Designing a minibinder against the hemerythrin-like metal-binding protein from Thermoanaerobacter

Target sequence: MKWTESLSVGNDYIDEQHKEWIRRINDLLEAYNQKRGKEKVGEAMEFVKEYTVTHFGAEQELMKKYKYPEYEIHKQIHDNFIKEVNELDEKIKKEGPTLTNLMTVNRTLVDWVLNHISKVDKKLGEYIKSQM

Starting binder: GFEEVEKIAKKIVEEYKKKFEKKRKKGETFIFELYVDFYPDLNLFALFVGVAERNDENKEEEMILLAGIIEFPEDSEDYPDELKEFLQKALEEQ

Backbone model:
Amino acid sequence: MKWTESLSVGNDYIDEQHKEWIRRINDLLEAYNQKRGKEKVGEAMEFVKEYTVTHFGAEQELMKKYKYPEYEIHKQIHDNFIKEVNELDEKIKKEGPTLTNLMTVNRTLVDWVLNHISKVDKKLGEYIKSQM
Amino acid sequence: GFEEVEKIAKKIVEEYKKKFEKKRKKGETFIFELYVDFYPDLNLFALFVGVAERNDENKEEEMILLAGIIEFPEDSEDYPDELKEFLQKALEEQ
Repeated sequence: MKWTESLSVGNDYIDEQHKEWIRRINDLLEAYNQKRGKEKVGEAMEFVKEYTVTHFGAEQELMKKYKYPEYEIHKQIHDNFIKEVNELDEKIKKEGPTLTNLMTVNRTLVDWVLNHISKVDKKLGEYIKSQM
Repeated sequence: GFEEVEKIAKKIVEEYKKKFEKKRKKGETFIFELYVDFYPDLNLFALFVGVAERNDENKEEEMILLAGIIEFPEDSEDYPDELKEFLQKALEEQ
């Protein structure tokens, strides 16, 4: 998967963080294609946990700065994803990197970036632009 | 469209399940996973395929294949063939 203008939310700060997420997805897919997915899934989960702290915090501060009307809805989407990530990480630690768990990691990472960008972060980016 | 892509992917996986069953070792089971999603706002699809061999006694899994493709299909006529090629190449190499 590569970055295209269709993925831009109209904010350079947010876009750069999404580019990093996409880069990490590509690294994981490359590891899978080289049959190293077990070795790389732990790294991917660590990235996702760090990302949720940094990226969601940065977006929420932007939403507060610009008094974004959909702040609570957007924050709930972030909180739900954090819960999903934590549950998946616990499942992997308990059960190990089974095929099903590895496939769930793939889907979780890809679904997040593609759905969140296209449906949620673009609305935030458009709102911020309208306030400038 | 997406429904047709998903049907093609499932059919290919079922064909390879039969081929893998012929190679099955006593006391082991092949596990197959397939995900196919379409993101219409981005005109993008994602497909992941996985195969593992599970020991029936201890339930430990040996990963045989874990592969994925994420594409921006510009021409819907072409990406069913790209899907077929990706899946066949990945599964056949096993």

All structures and binding effects here are computed, not measured.

1. L42W and G50W replace a loop leucine resting on target L7, L114 and S118, and a glycine grazing L99 and M103. When they are introduced, predicted binding declines sharply. W50 reaches target M103 and N106, but the binder shifts and its E33 loses a hydrogen bond to target T100. The added bulk probably doesn't fit.

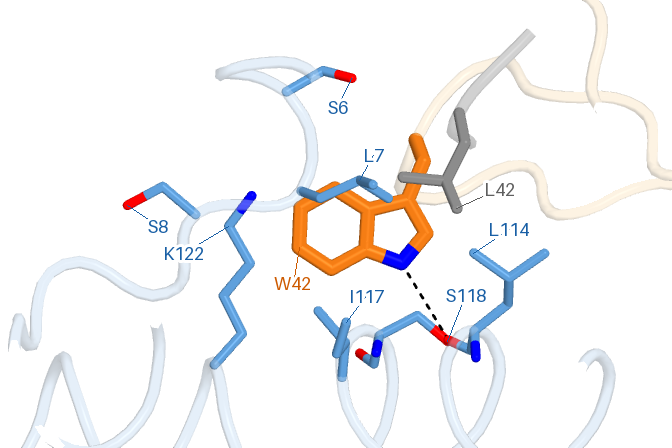
L42W near target L7, L114 and S118, with the old side chain gray, the new one orange and target residues blue. In every panel, a dashed line is a polar contact in that particular model; the text follows the consensus of the predictions, so the two can differ.

2. I70L and F72L change residues that contact target M1, L29 and V110, and target T4, respectively. Predicted engagement is essentially unchanged. Both leucines keep those partners, suggesting some latitude in hydrophobic shape.

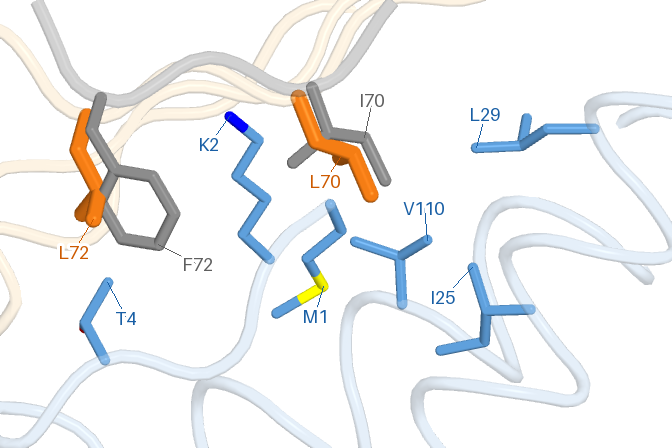
I70L and F72L near target M1, T4, L29 and V110.

3. F32D, D37E and D41L alter a phenylalanine skimming target L99, an aspartate near the like-charged D111, and a loop aspartate brushing S118 and K119. The predicted effect is strongly negative. No reliable complex emerges, so contacts can't identify the cause.

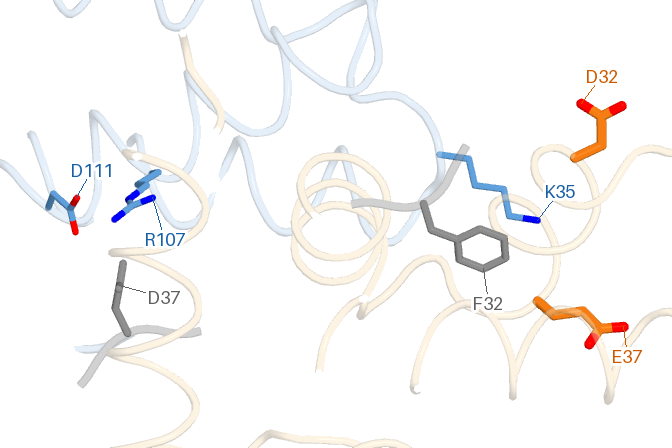
F32D and D37E overlaid on the earlier pose, near target K35, R107 and D111.

4. V49N changes a valine at the fringe of target M103, while L66V shortens a leucine lying against Y32, L102 and M103. With these in place, modelled binding stays level. V66 retains only target Y32, so the leucine's full reach seems dispensable here.

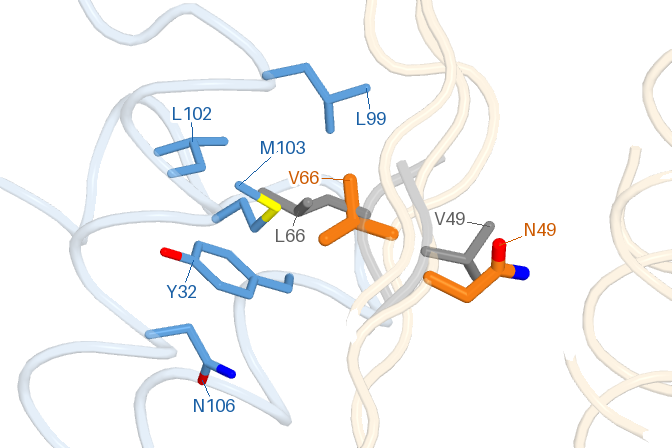
L66V and V49N near target Y32, L102 and M103.

5. A46R, L66F and F72Y replace an alanine grazing target V110, that same leucine, and the phenylalanine on target T4. When they enter the template (the best design so far), predicted binding declines. R46 meets target V110 and F66 reaches L29, but Y72 lets go of T4 and binder L44 leaves target L114. Larger side chains may be displacing their neighbors.

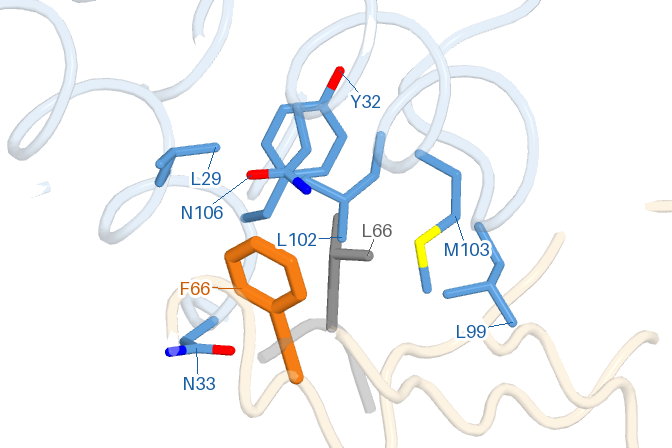
L66F near target L29, Y32 and L102.

6. E33A and E61L remove glutamates that hydrogen-bond to target T100 and the L99 backbone, respectively, while L44R replaces a leucine on target L114. Predicted engagement wanes drastically. The complex can't be modelled with confidence; lost polar anchors or a charge against L114 could be responsible.

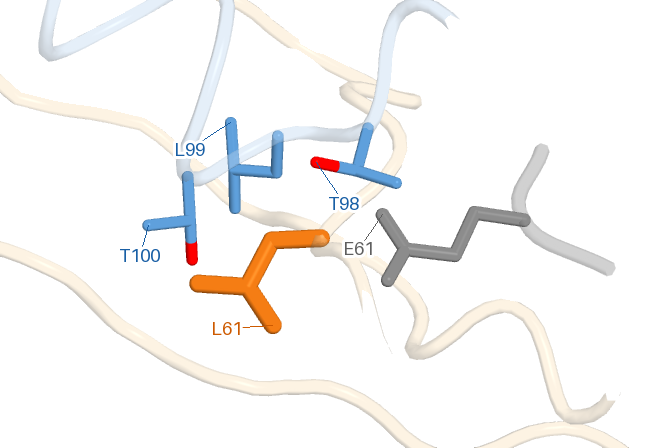
E61L overlaid on the earlier pose, near target T98, L99 and T100.

7. Y39M replaces a tyrosine that touches target V110, D111, L114 and N115 and hydrogen-bonds to D111. The predicted effect is neutral. Methionine keeps only target L114, hinting that this nonpolar contact matters more than the hydrogen bond.

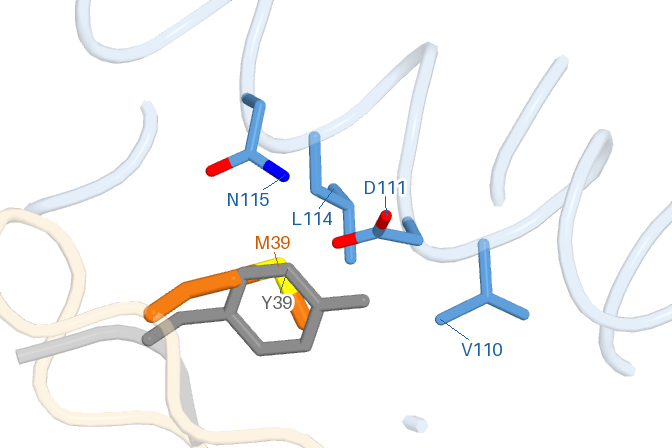
Y39M near target D111, L114 and N115.

8. E33T and E61V shorten the glutamates bonded to target T100 and the L99 backbone. With both in place, predicted binding falls steeply. T33 touches only target M103, V61 has no lasting partner, and the binder shifts. Short, branched side chains probably can't span these gaps.

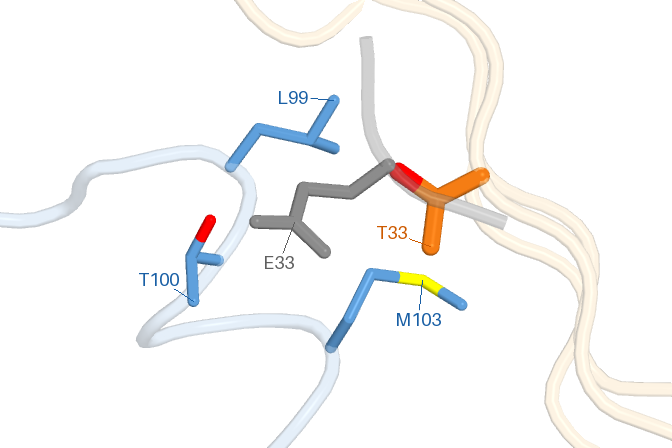
E33T near target L99, T100 and M103.

9. E33M, A67Y and F72N change the glutamate on target L99, T100 and M103, an alanine skimming N33, and the phenylalanine on T4. When they are introduced, predicted binding holds steady. Y67 and N72 find no stable partners. M33 keeps the glutamate's packing without its hydrogen bond, so length may count more than charge.

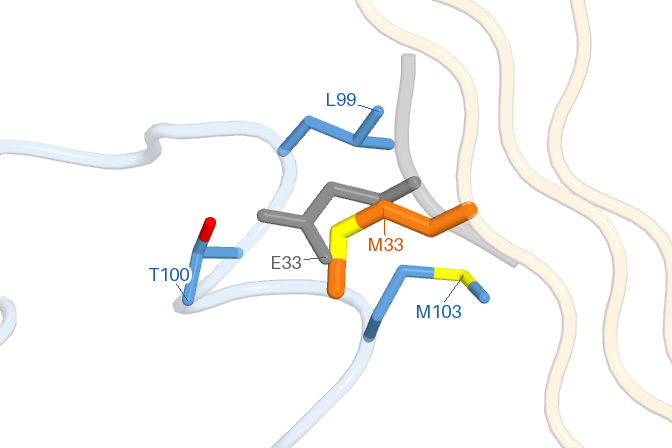
E33M near target L99, T100 and M103.

10. L66D puts an acid in place of the leucine on target Y32, L102 and M103. Predicted engagement intensifies, and this becomes the template. D66 still touches target Y32 and gains a backbone hydrogen bond to N106, while binder A67 meets target Y32 and binder F48 reaches target R107. A reseated strand is a likelier explanation than the charge itself.

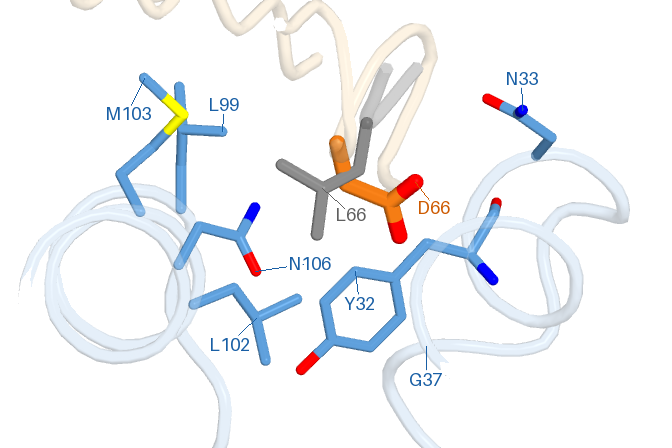
L66D near target Y32, L102, M103 and N106.

11. E62Q neutralizes a glutamate just within reach of target K38. The predicted effect is negative. Q62 has no steady partner, binder E61 loses its backbone bond to target K38, and binder D66 and A67 leave target Y32. Weaker attraction to the lysine may loosen the strand in this template.

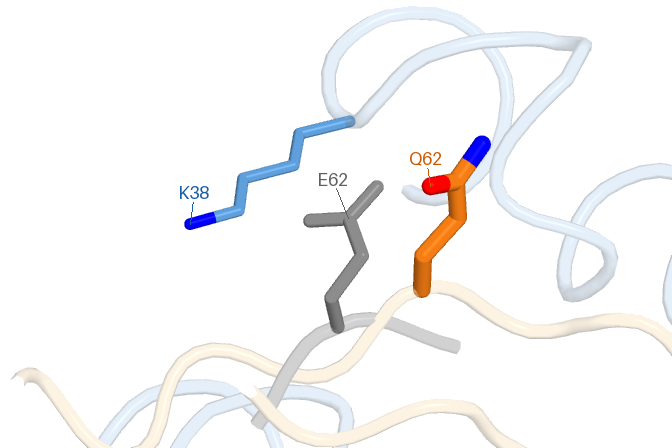
E62Q near target K38.

12. D37K and E93D alter salt bridges to target R107 and K35, respectively, and L42F enlarges the leucine on S6, L7, L114 and S118. With these in place, modelled binding stays level. K37 pairs with target D111 instead, F42 adds I117, and D93 loses its bridge. Gains and losses may cancel.

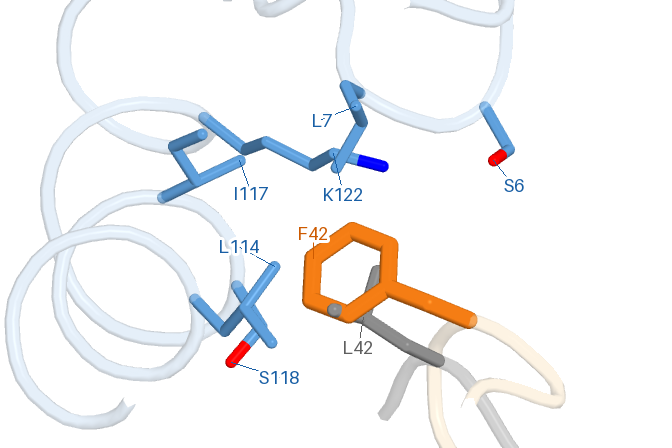
L42F near target L7, L114, I117 and S118.

13. Y39M and A67I replace the tyrosine bonded to target D111 and the alanine now on target Y32. When they are introduced, predicted binding declines sharply. I67 leaves Y32, and binder D37 and E33 lose their bonds to target R107 and T100. Since Y39M was tolerated earlier, I67 is the likelier cause, though it isn't tested alone.

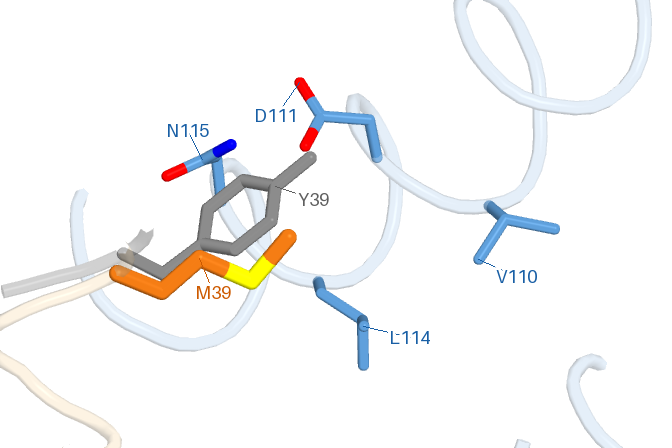
Y39M near target D111, L114 and N115.

14. Y35N shrinks a tyrosine lying against target M103 and R107. Predicted engagement persists about unchanged, and the template stays as it is. Asparagine keeps the R107 contact, so the ring appears unnecessary.

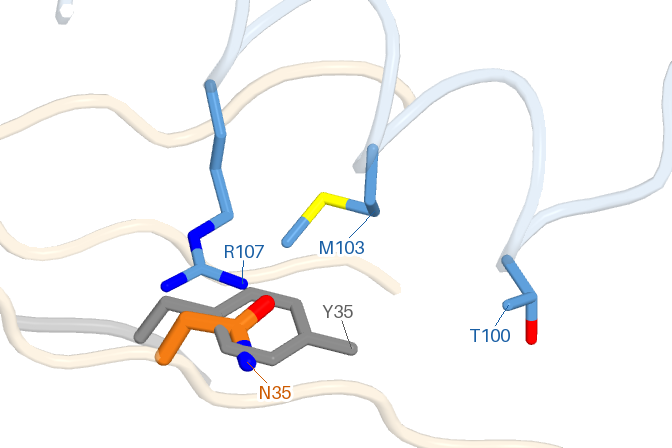
Y35N near target M103 and R107.

15. Y35N and Y39M together replace the tyrosine on target M103 and R107 and the one on D111, L114 and N115. The predicted effect is positive, and both carry forward. N35 keeps target R107, M39 keeps L114 and N115, and binder D41 reaches target K119. Each mutation was neutral alone (Y39M on the starting binder), so removing both rings may help the strand settle.

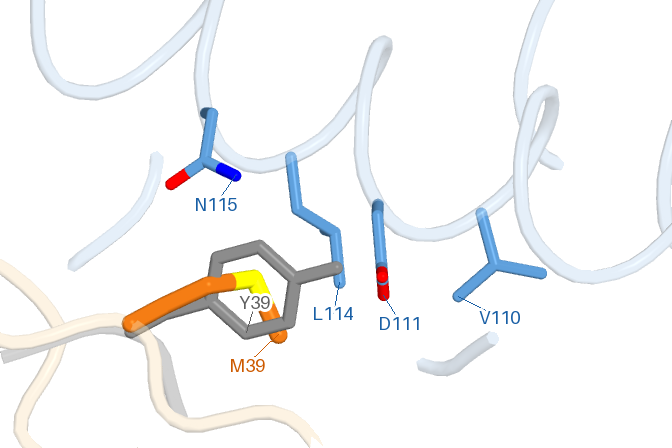
Y39M near target D111, L114 and N115.

16. I64L reshapes a residue that only brushes target K35. With it in place, predicted binding falls. L64 is equally peripheral, so its own contacts don't explain this, although binder A67 loses target L29 and binder E71 loses a hydrogen bond to the target's M1 backbone.

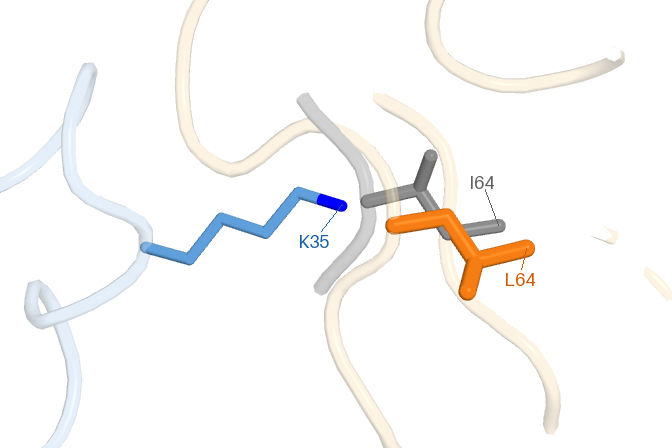
I64L near target K35.

17. E62Q and G68D change residues with no steady target partner, while D66L restores leucine in place of the aspartate on target Y32 and N106. When they are introduced, predicted binding improves, giving a new template. Q62 touches target K35, and L66 packs against L29, Y32, L102 and M103 with a backbone bond to N33. D68 hydrogen-bonds to target N106 and the M1 backbone. It may take over the N106 link and free position 66 for packing, but no mutation can be credited separately.

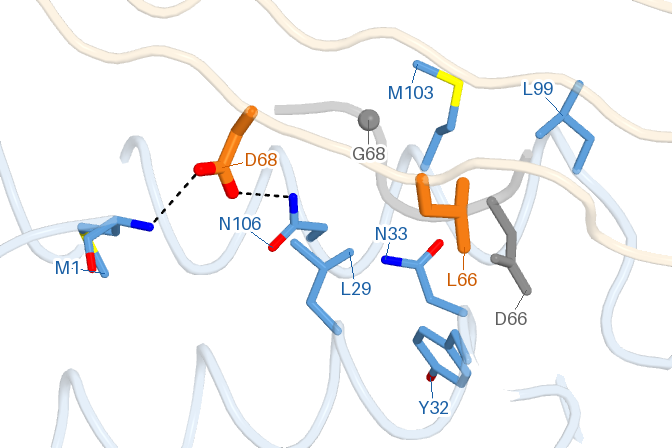
D66L and G68D near target M1, L29, Y32, M103 and N106.

18. D37E lengthens the aspartate bridging to target R107, and L66P replaces the leucine just restored beside target Y32. Predicted engagement wanes severely. E37 loses the salt bridge but stays near the like-charged target D111, and P66 touches only N33. Proline lacks a backbone NH and suits strands poorly, so either mutation could contribute.

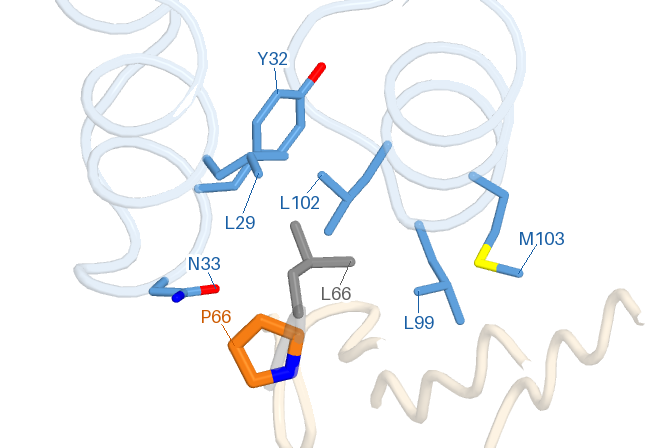
L66P near target L29, Y32, N33 and L102.

19. D37Y replaces the aspartate that sits against target R107 and D111 and pairs with the arginine. The predicted effect is strongly negative, and no dependable pose is found. Lysine was tolerated here in design 12, so an uncharged, bulky ring between charged neighbors may be the problem, beyond simply losing the acid.

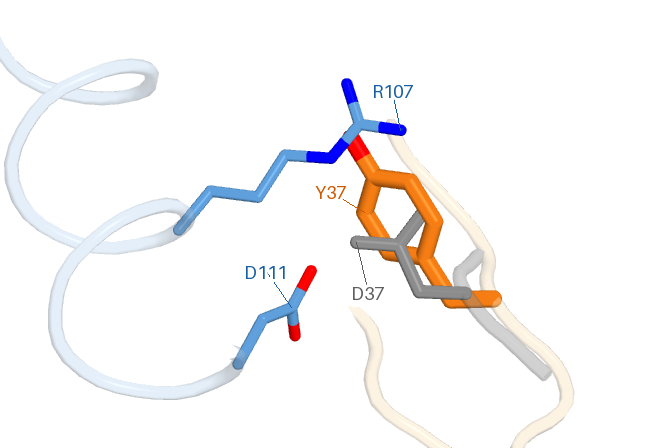
D37Y overlaid on the earlier pose, near target R107 and D111.

The best overall is design 17, carrying Y35N, Y39M, E62Q and G68D, with position 66 back to leucine. It has a confidently modelled interface and is predicted to bind far better than the starting binder.

Final binder: GFEEVEKIAKKIVEEYKKKFEKKRKKGETFIFELNVDFMPDLNLFALFVGVAERNDENKEEQMILLADIIEFPEDSEDYPDELKEFLQKALEEQ

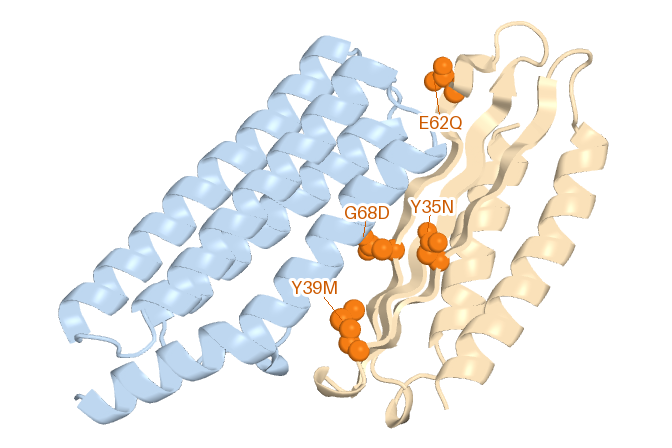
The final complex, with the target pale blue, the binder pale orange and side chains that differ from the start as orange spheres.

For this target, the predictions favor binder strands laid across its helices, with moderately sized hydrophobic side chains. Binder I31, A52 and M63 cover target L99; L66 sits against target L29, Y32, L102 and M103; F48 and I70 meet target V110; and M39 and L42 cover target L114. Position 66 also accepts aspartate, in a model with a backbone bond to target N106.

Around that packing, the predictions favor a long side chain at binder 33 (glutamate or methionine), E61 reaching the target's L99 backbone, and D68 bonding to target N106. Binder 37 suits a charged residue that can pair with target R107 or D111, and N35 with M39 does better than two tyrosines.

The changes to avoid on these predictions are tyrosine at binder 37, leucine at 64, shortening 33 and 61 together, and paired tryptophans at 42 and 50. Proline at 66, glutamate at 37 and isoleucine at 67 are suspect too, though seen only in combinations. Context matters: E62Q lowers predicted binding alone on an earlier template, yet is part of the best design.